# Fitting a minibinder to a tail fiber assembly protein

The binder covered a broad surface on the tail fiber assembly protein from Enterobacter agglomerans. On one side lay an aromatic patch, formed by a short strand and a helix. A proline-rich loop crossed the middle, and on the other side lay a long helix and a loop near the C-terminus.

Target sequence: MPKYFTKNTSPVGFYSTKPDDIESVEISDTQWLELVDAQNKGKVIRADAVGFPVIEDMPGPTPEVLMQIAESERQARLSHARDSISIWNTKLLMKRVLTESETEKLGVWMDYIDAVNAVDISDPHWPDVPK

Starting binder, 85 residues with four helices: SGAEIIKRAIKSYMENPEAVKDLGYEPAQYILQYLFSNFEGLSEEERRALIKLAAFVLENQGFEEEEAEKEAKVIVQKREEELAQ

This is the structural model for those sequences.
Amino acid sequence: MPKYFTKNTSPVGFYSTKPDDIESVEISDTQWLELVDAQNKGKVIRADAVGFPVIEDMPGPTPEVLMQIAESERQARLSHARDSISIWNTKLLMKRVLTESETEKLGVWMDYIDAVNAVDISDPHWPDVPK
Amino acid sequence: SGAEIIKRAIKSYMENPEAVKDLGYEPAQYILQYLFSNFEGLSEEERRALIKLAAFVLENQGFEEEEAEKEAKVIVQKREEELAQ
């Protein structure tokens, strides 16, 4: 269980031993459990003027945060697509012949990749995942 | 809507959990909040992904990787025990 809280990191930090180079305050195990429970229920932990932890309401996400979430989603979909076609791509690079079924499936995934790349991140509408 | 973007991201995260490495700390908090608010409805797979996300948040708060995973499991287990009562 951490016993020290610091306001001087971003995000605020928790340590089990008193940090040497950062101002900190000691907290109890009970306080730590309360802070973690609140954080899990959607609160944010901040520091008061003295440097002790306080629980505050988490604000709604900004457009910037929502765009970060959506861009992360784009990258996850692209990674999944790349993994899904990897064996077929390897076969083609080795000049092996794909079956008609494999060629069709590869085409569907390639169309999906094009659609994912074309999504407007400020108003995302994702294509359905193939299969 | 913002809520809809978060819901879709959760679905994509469940389909590709390794994407957590690309997730920023602040976005991760919003996804974590949504998952805990809907904890009763989470599948076993979703609860495992929740542990990974909670561990990621703790690592950003100064925890070492092994300690973060340990504490994240305790948090989820505590929630499960609360629901069993």

All structures, and every gain or loss in binding, came from computation and were not checked by experiment. Each step mutated the running best, initially the starting binder, and was compared with it. Mutated residues always belonged to the binder.

## Step 1: R8Y + F63Y

R8, in helix 1, hydrogen-bonded to the backbone of target P124. F63, in the loop after helix 3, lay against target P2, F14 and W32. The modelled interaction got weaker.

Y8 traded the hydrogen bond for contact with target W126, while Y63 kept only W32. Binder Q61 also lost its backbone bond to target F14. Losses at either site could explain the decline.

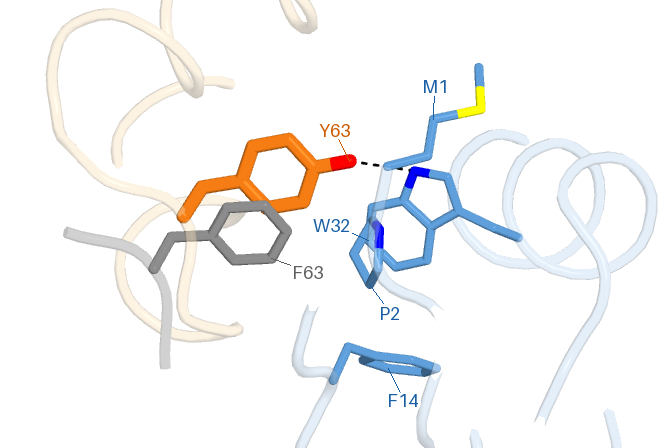
F63Y beside target M1, P2, F14 and W32, with the old side chain gray, the new one orange and target residues blue. In every panel, a dashed line is a polar contact in that particular model; a bond that most other predictions lack is treated as absent in the text.

## Step 2: A9H + Y30L

A9, in helix 1, grazed target I69 and E73. Y30, in helix 2, rested against target M58, P59, G60, P61 and V65, hydrogen-bonding to the backbone of P59 and G60. The calculation strongly disfavored the pair.

No reliable binding geometry emerged. Leucine lacks tyrosine's ring and hydroxyl, a plausible cause, although histidine may also have crowded the target helix.

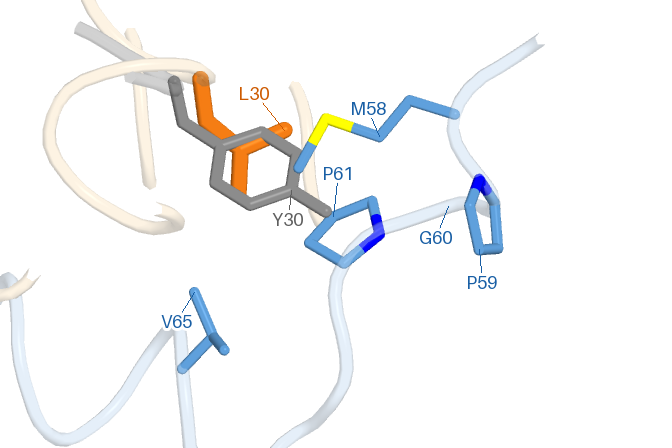
Y30L beside target M58, P59, G60, P61 and V65.

## Step 3: I5V + Q61F

I5, in helix 1, touched target L66 and P124. Q61, in helix 3, touched target P11 and F14, hydrogen-bonded to Q39 and shared a backbone-to-backbone bond with F14. This variant scored below the running best.

V5 kept L66 and exchanged P124 for I69. F61 contacted target F14, L35, V36, Q39 and I45 but formed neither hydrogen bond, and binder F63 lost F14. The added nonpolar contact apparently did not repay these losses.

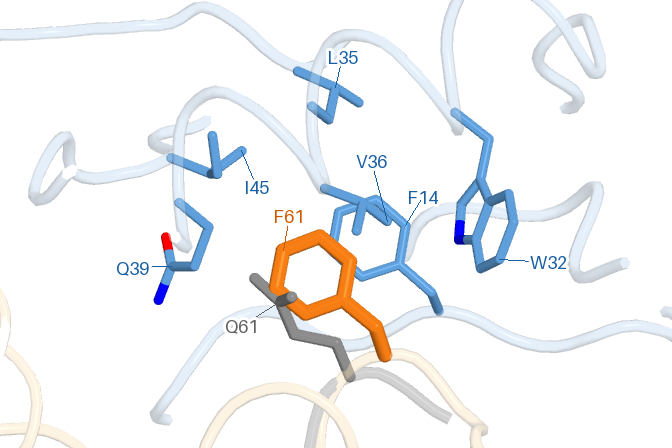
Q61F near target F14, W32, L35, V36, Q39 and I45, with the old binder overlaid on the new pose.

## Step 4: A9Y + Y30L

A9 lay just within reach of target I69 and E73, while Y30 held the target's proline-rich loop. Replacing them was predicted to be severely damaging.

The binder could not be placed with confidence. The Y30L mutation shared with step 2 was a natural suspect, but both steps also enlarged position 9.

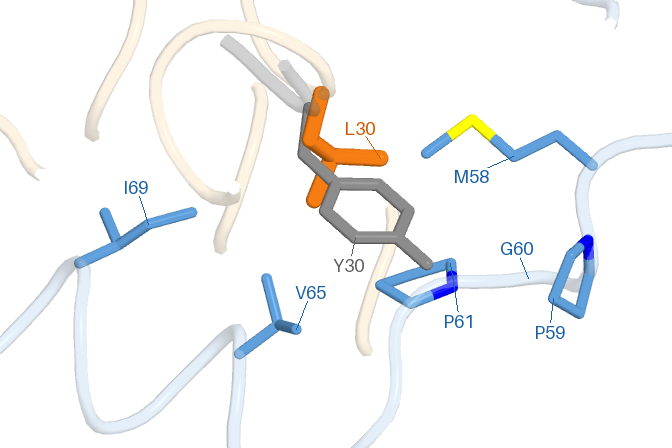
Y30L with target M58, P59, G60, P61, V65 and I69.

## Step 5: Y30E + V57L

Y30 lay along target M58 to P61, and V57, in helix 3, touched target Q39. The modelled interaction became much weaker.

No dependable arrangement was found. Glutamate would put a negative charge near backbone carbonyls and nonpolar side chains, probably a poor match, though V57L may have contributed.

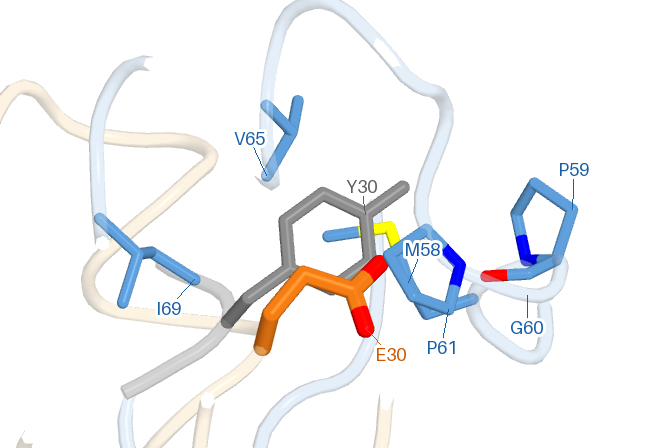
Y30E among target M58, P59, G60, P61, V65 and I69.

## Step 6: Q29L + R79Y

Q29, in helix 2, touched target M58, whereas R79, in helix 4, had no lasting partner. The calculation favored the pair, and both mutations entered the running best.

L29 contacted target Q39 as well as M58. Y79 hydrogen-bonded to target D37 and lay against K41. Binder Q33 gained a bond to the backbone of target Q39, and binder L23 and P27 reached target S72 and V65, respectively, although Y30 lost its packing against P59. Leucine suits a methionine neighbor, and tyrosine can lie along a lysine while bonding to a carboxylate, so either could have helped.

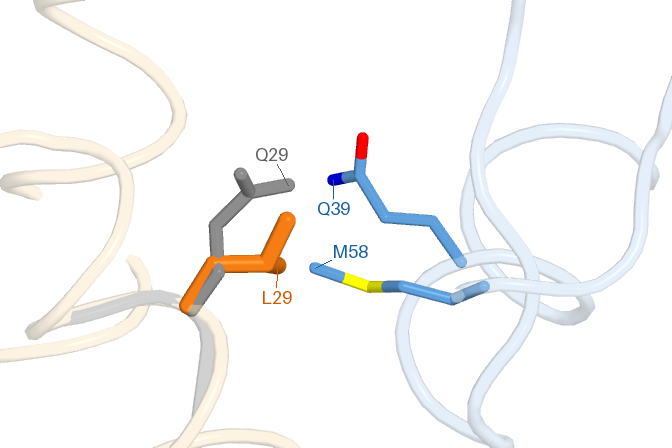
Q29L beside target Q39 and M58.

## Step 7: I31F + G62V

I31, in helix 2, made no consistent target contact, and loop residue G62 brushed target F14 and Y15. The variant scored far below the running best.

Its position on the target was uncertain, leaving no contacts to interpret. Valine may have strained a turn that needed glycine, or phenylalanine may have been too bulky.

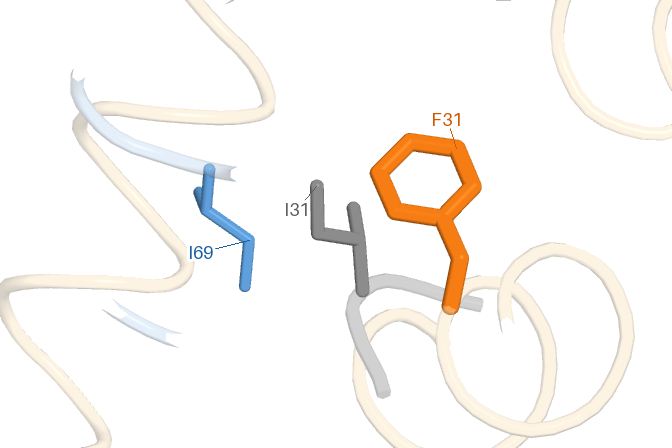
I31F near target I69, with the variant overlaid on the earlier design's pose.

## Step 8: R8K + L58K

R8 bonded to the backbone of target P124, and L58, in helix 3, lightly touched target W32. The two lysines were predicted to destabilize the complex greatly.

No trustworthy bound structure resulted. Lysine has less reach than arginine, and at position 58 it may have brought charge into a nonpolar environment.

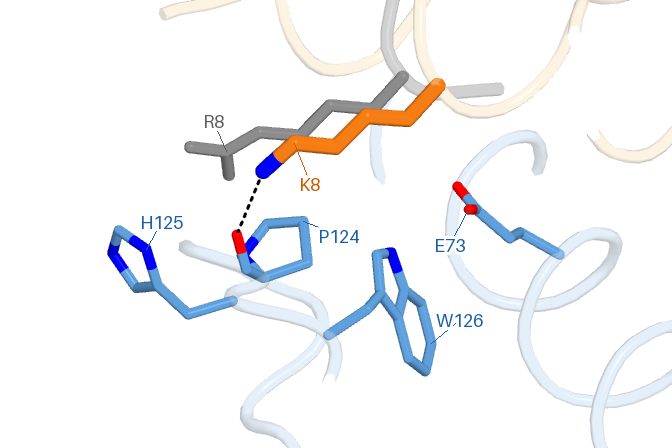
R8K near target E73, P124, H125 and W126.

## Step 9: V20F + N38D

Neither V20, in the loop after helix 1, nor N38, in helix 2, touched the target consistently. The modelled interaction got stronger, and both mutations were carried forward.

F20 reached target S72, E73 and A76, while D38 still had no steady partner. Binder N16 gained a hydrogen bond to target S79, although binder L23 lost target S72 and binder N60 lost target P11. The ring's coverage of the long helix seemed the likelier benefit, but it was not tested alone.

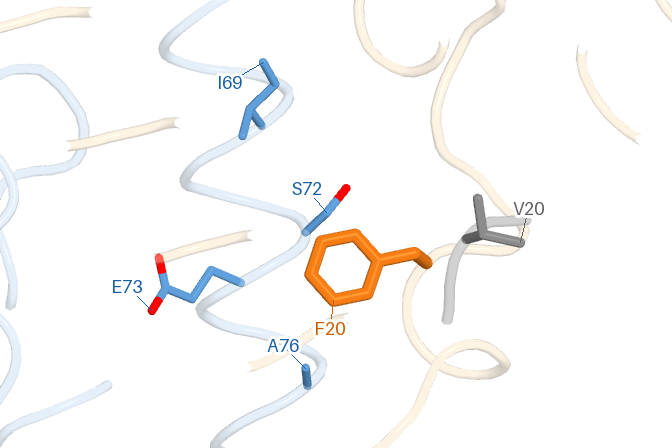
V20F beside target I69, S72, E73 and A76.

## Step 10: Y25L + E67D

Y25, in helix 2, rested on target P11, and E67, in helix 4, hydrogen-bonded to target S16. This combination was heavily disfavored by the calculation.

L25 kept P11, but the shorter D67 only skimmed S16. Binder L29 lost target M58, and binder Q33 lost its bonds to the backbone of target Q39 and K43. The disturbance appeared to spread into the middle of the interface.

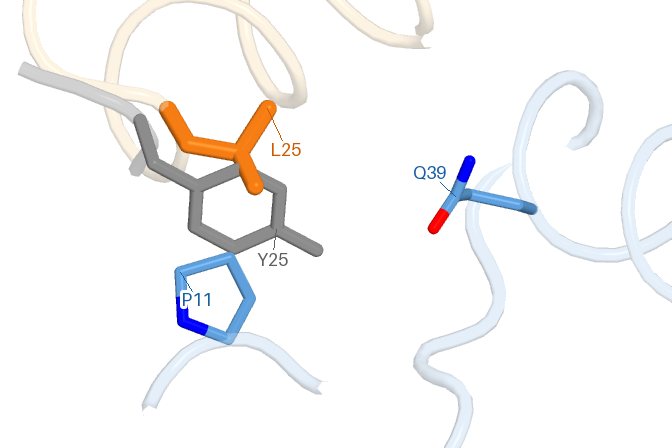
Y25L beside target P11 and Q39.

## Step 11: V57Y + E67K

V57 now only grazed target Q39, while E67 bonded to target S16. The prediction fell far below the running best.

The model gave no convincing placement. Charge reversal may have disrupted the S16 contact, or tyrosine may not have fitted in valine's space.

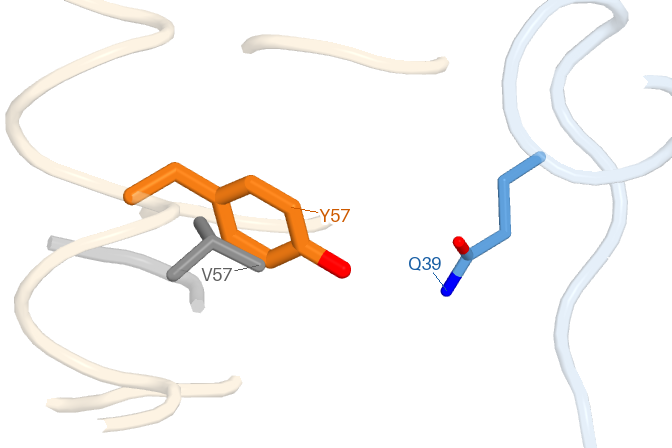
V57Y beside target Q39.

## Step 12: R8Y + K78P

In the running best, R8 lay against target W126, and K78, in helix 4, brushed target L33. These mutations were predicted to be damaging.

Y8 only skimmed target E73 and R77, and P78 had no stable contact. Binder Y25 gained a bond to target Q39, and binder I75 reached target W32. Losing W126, or distorting a helix with proline, probably outweighed those gains.

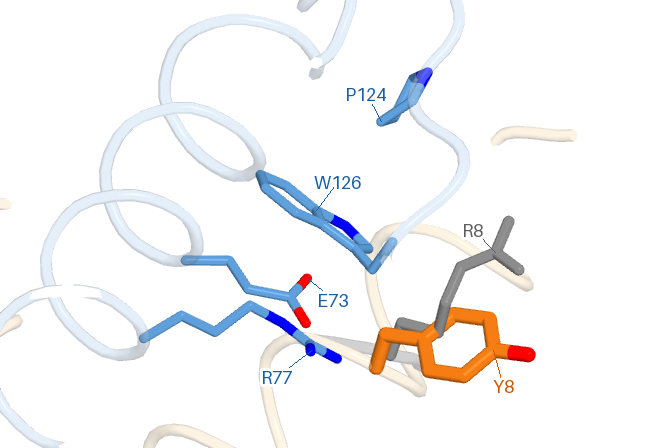
R8Y near target E73, R77, P124 and W126.

## Step 13: G2M + I6V

Both sites in helix 1 faced target L66, G2 marginally and I6 closely. The modelled interaction weakened.

M2 contacted target P61 and L66, but V6 lost L66 and merely brushed I69. Contact from a flexible methionine near the chain end may have been a poor substitute for isoleucine's fit.

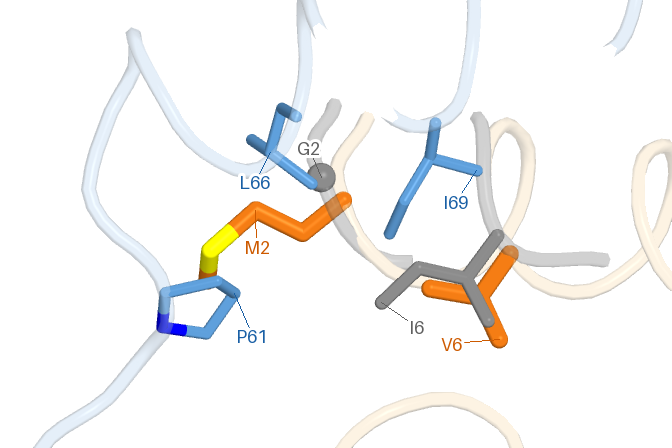
I6V and G2M near target P61, L66 and I69.

## Step 14: A9H + F63W

A9 sat at the edge of target I69 and E73, and F63 now touched target K3, F14 and W32. The calculation placed this variant far below the running best.

Its binding geometry remained unresolved. Both side chains grew, so crowding at either site was plausible.

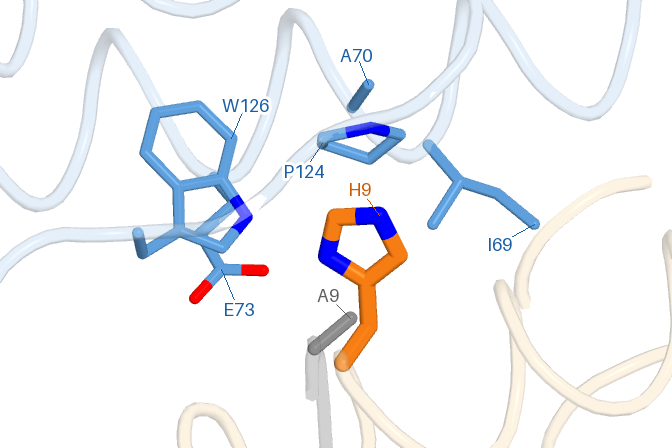
A9H among target I69, A70, E73, P124 and W126.

## Step 15: Q61M + F63I

Q61 touched target F14, bonded to its backbone and hydrogen-bonded to Q39. F63 contacted target K3, F14 and W32. Together the mutations were predicted to stabilize the complex, and both joined the running best.

M61 preserved the backbone bond and lay against F14 and Q39, while I63 contacted target P2, F14 and W32. Binder Y25 now hydrogen-bonded to Q39 and binder L23 reached target Q68, although F20 lost target A76. Unlike phenylalanine in step 3, flexible methionine may have supplied nonpolar contact without upsetting the backbone pairing. Its contribution could not be separated from that of I63.

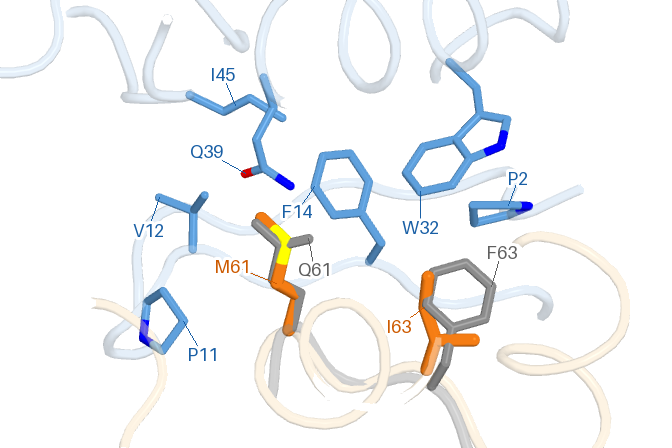
Q61M and F63I among target P2, P11, V12, F14, W32, Q39 and I45.

## Step 16: Y25I + N60K

Y25 touched target P11 and bonded to Q39, while N60, in helix 3, grazed P11. The pair was disfavored by the calculation.

I25 kept P11 but could not bond to Q39, and K60 remained peripheral. Binder I5, F20 and Q33 gained contacts, but R8 lost its bond to target P124 and L23 lost target Q68. As in step 10, an aliphatic residue seemed an incomplete replacement for tyrosine, though neither step isolated it.

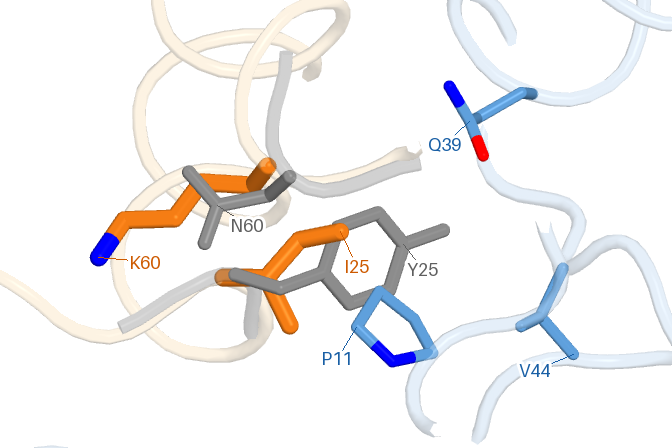
Y25I and N60K near target P11, Q39 and V44.

## Step 17: L23S + Y30M

Loop residue L23 touched target Q68 and S72. Y30 contacted target M58, G60, P61 and V65 and bonded to the backbone of P59 and G60. The modelled interaction got far weaker.

No credible placement emerged. Methionine cannot reproduce tyrosine's hydrogen bonds, and serine offers little nonpolar surface, so both mutations may have cost something.

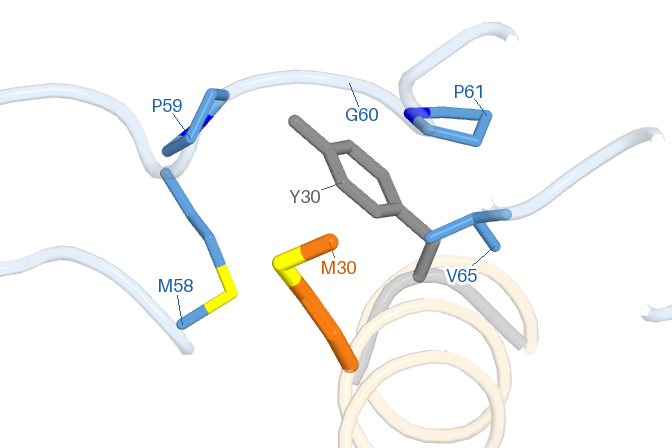
Y30M beside target M58, P59, G60, P61 and V65.

## What this target wants from a binder

The overall best design came from step 15 and carried V20F + Q29L + N38D + Q61M + F63I + R79Y. It scored far above the starting binder, with a confidently predicted interface.

Final sequence: SGAEIIKRAIKSYMENPEAFKDLGYEPALYILQYLFSDFEGLSEEERRALIKLAAFVLENMGIEEEEAEKEAKVIVQKYEEELAQ

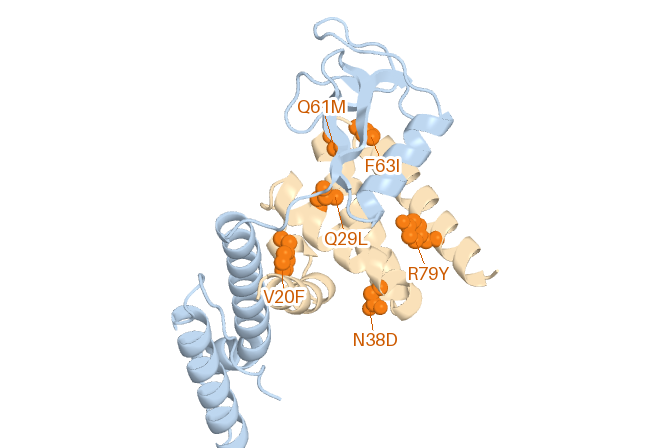
The whole final complex, with the target pale blue, the binder pale orange and side chains that differ from the start as orange spheres.

At the center, the predictions favored keeping binder Y30, whose ring and hydroxyl suited the target's proline-rich loop. Nearby, they favored tyrosine at 25 and leucine at 29, with Q33 bonding to the target backbone. At target F14 and W32, they favored nonpolar M61 and I63 with the backbone pairing intact. Along the long target helix, they favored hydrophobic I5, I6, F20 and L23. Toward the edges, the preferred residues could hydrogen-bond: R8 to target P124, E67 to target S16 and Y79 to target D37.

The predictions disfavored variants that replaced Y30, Y25, R8 or E67, enlarged A9 or G62, shortened I5 or I6, or put phenylalanine at 61, larger rings at 63 or proline in helix 4. Because every mutation came with a partner, these preferences remained inferences from pairs.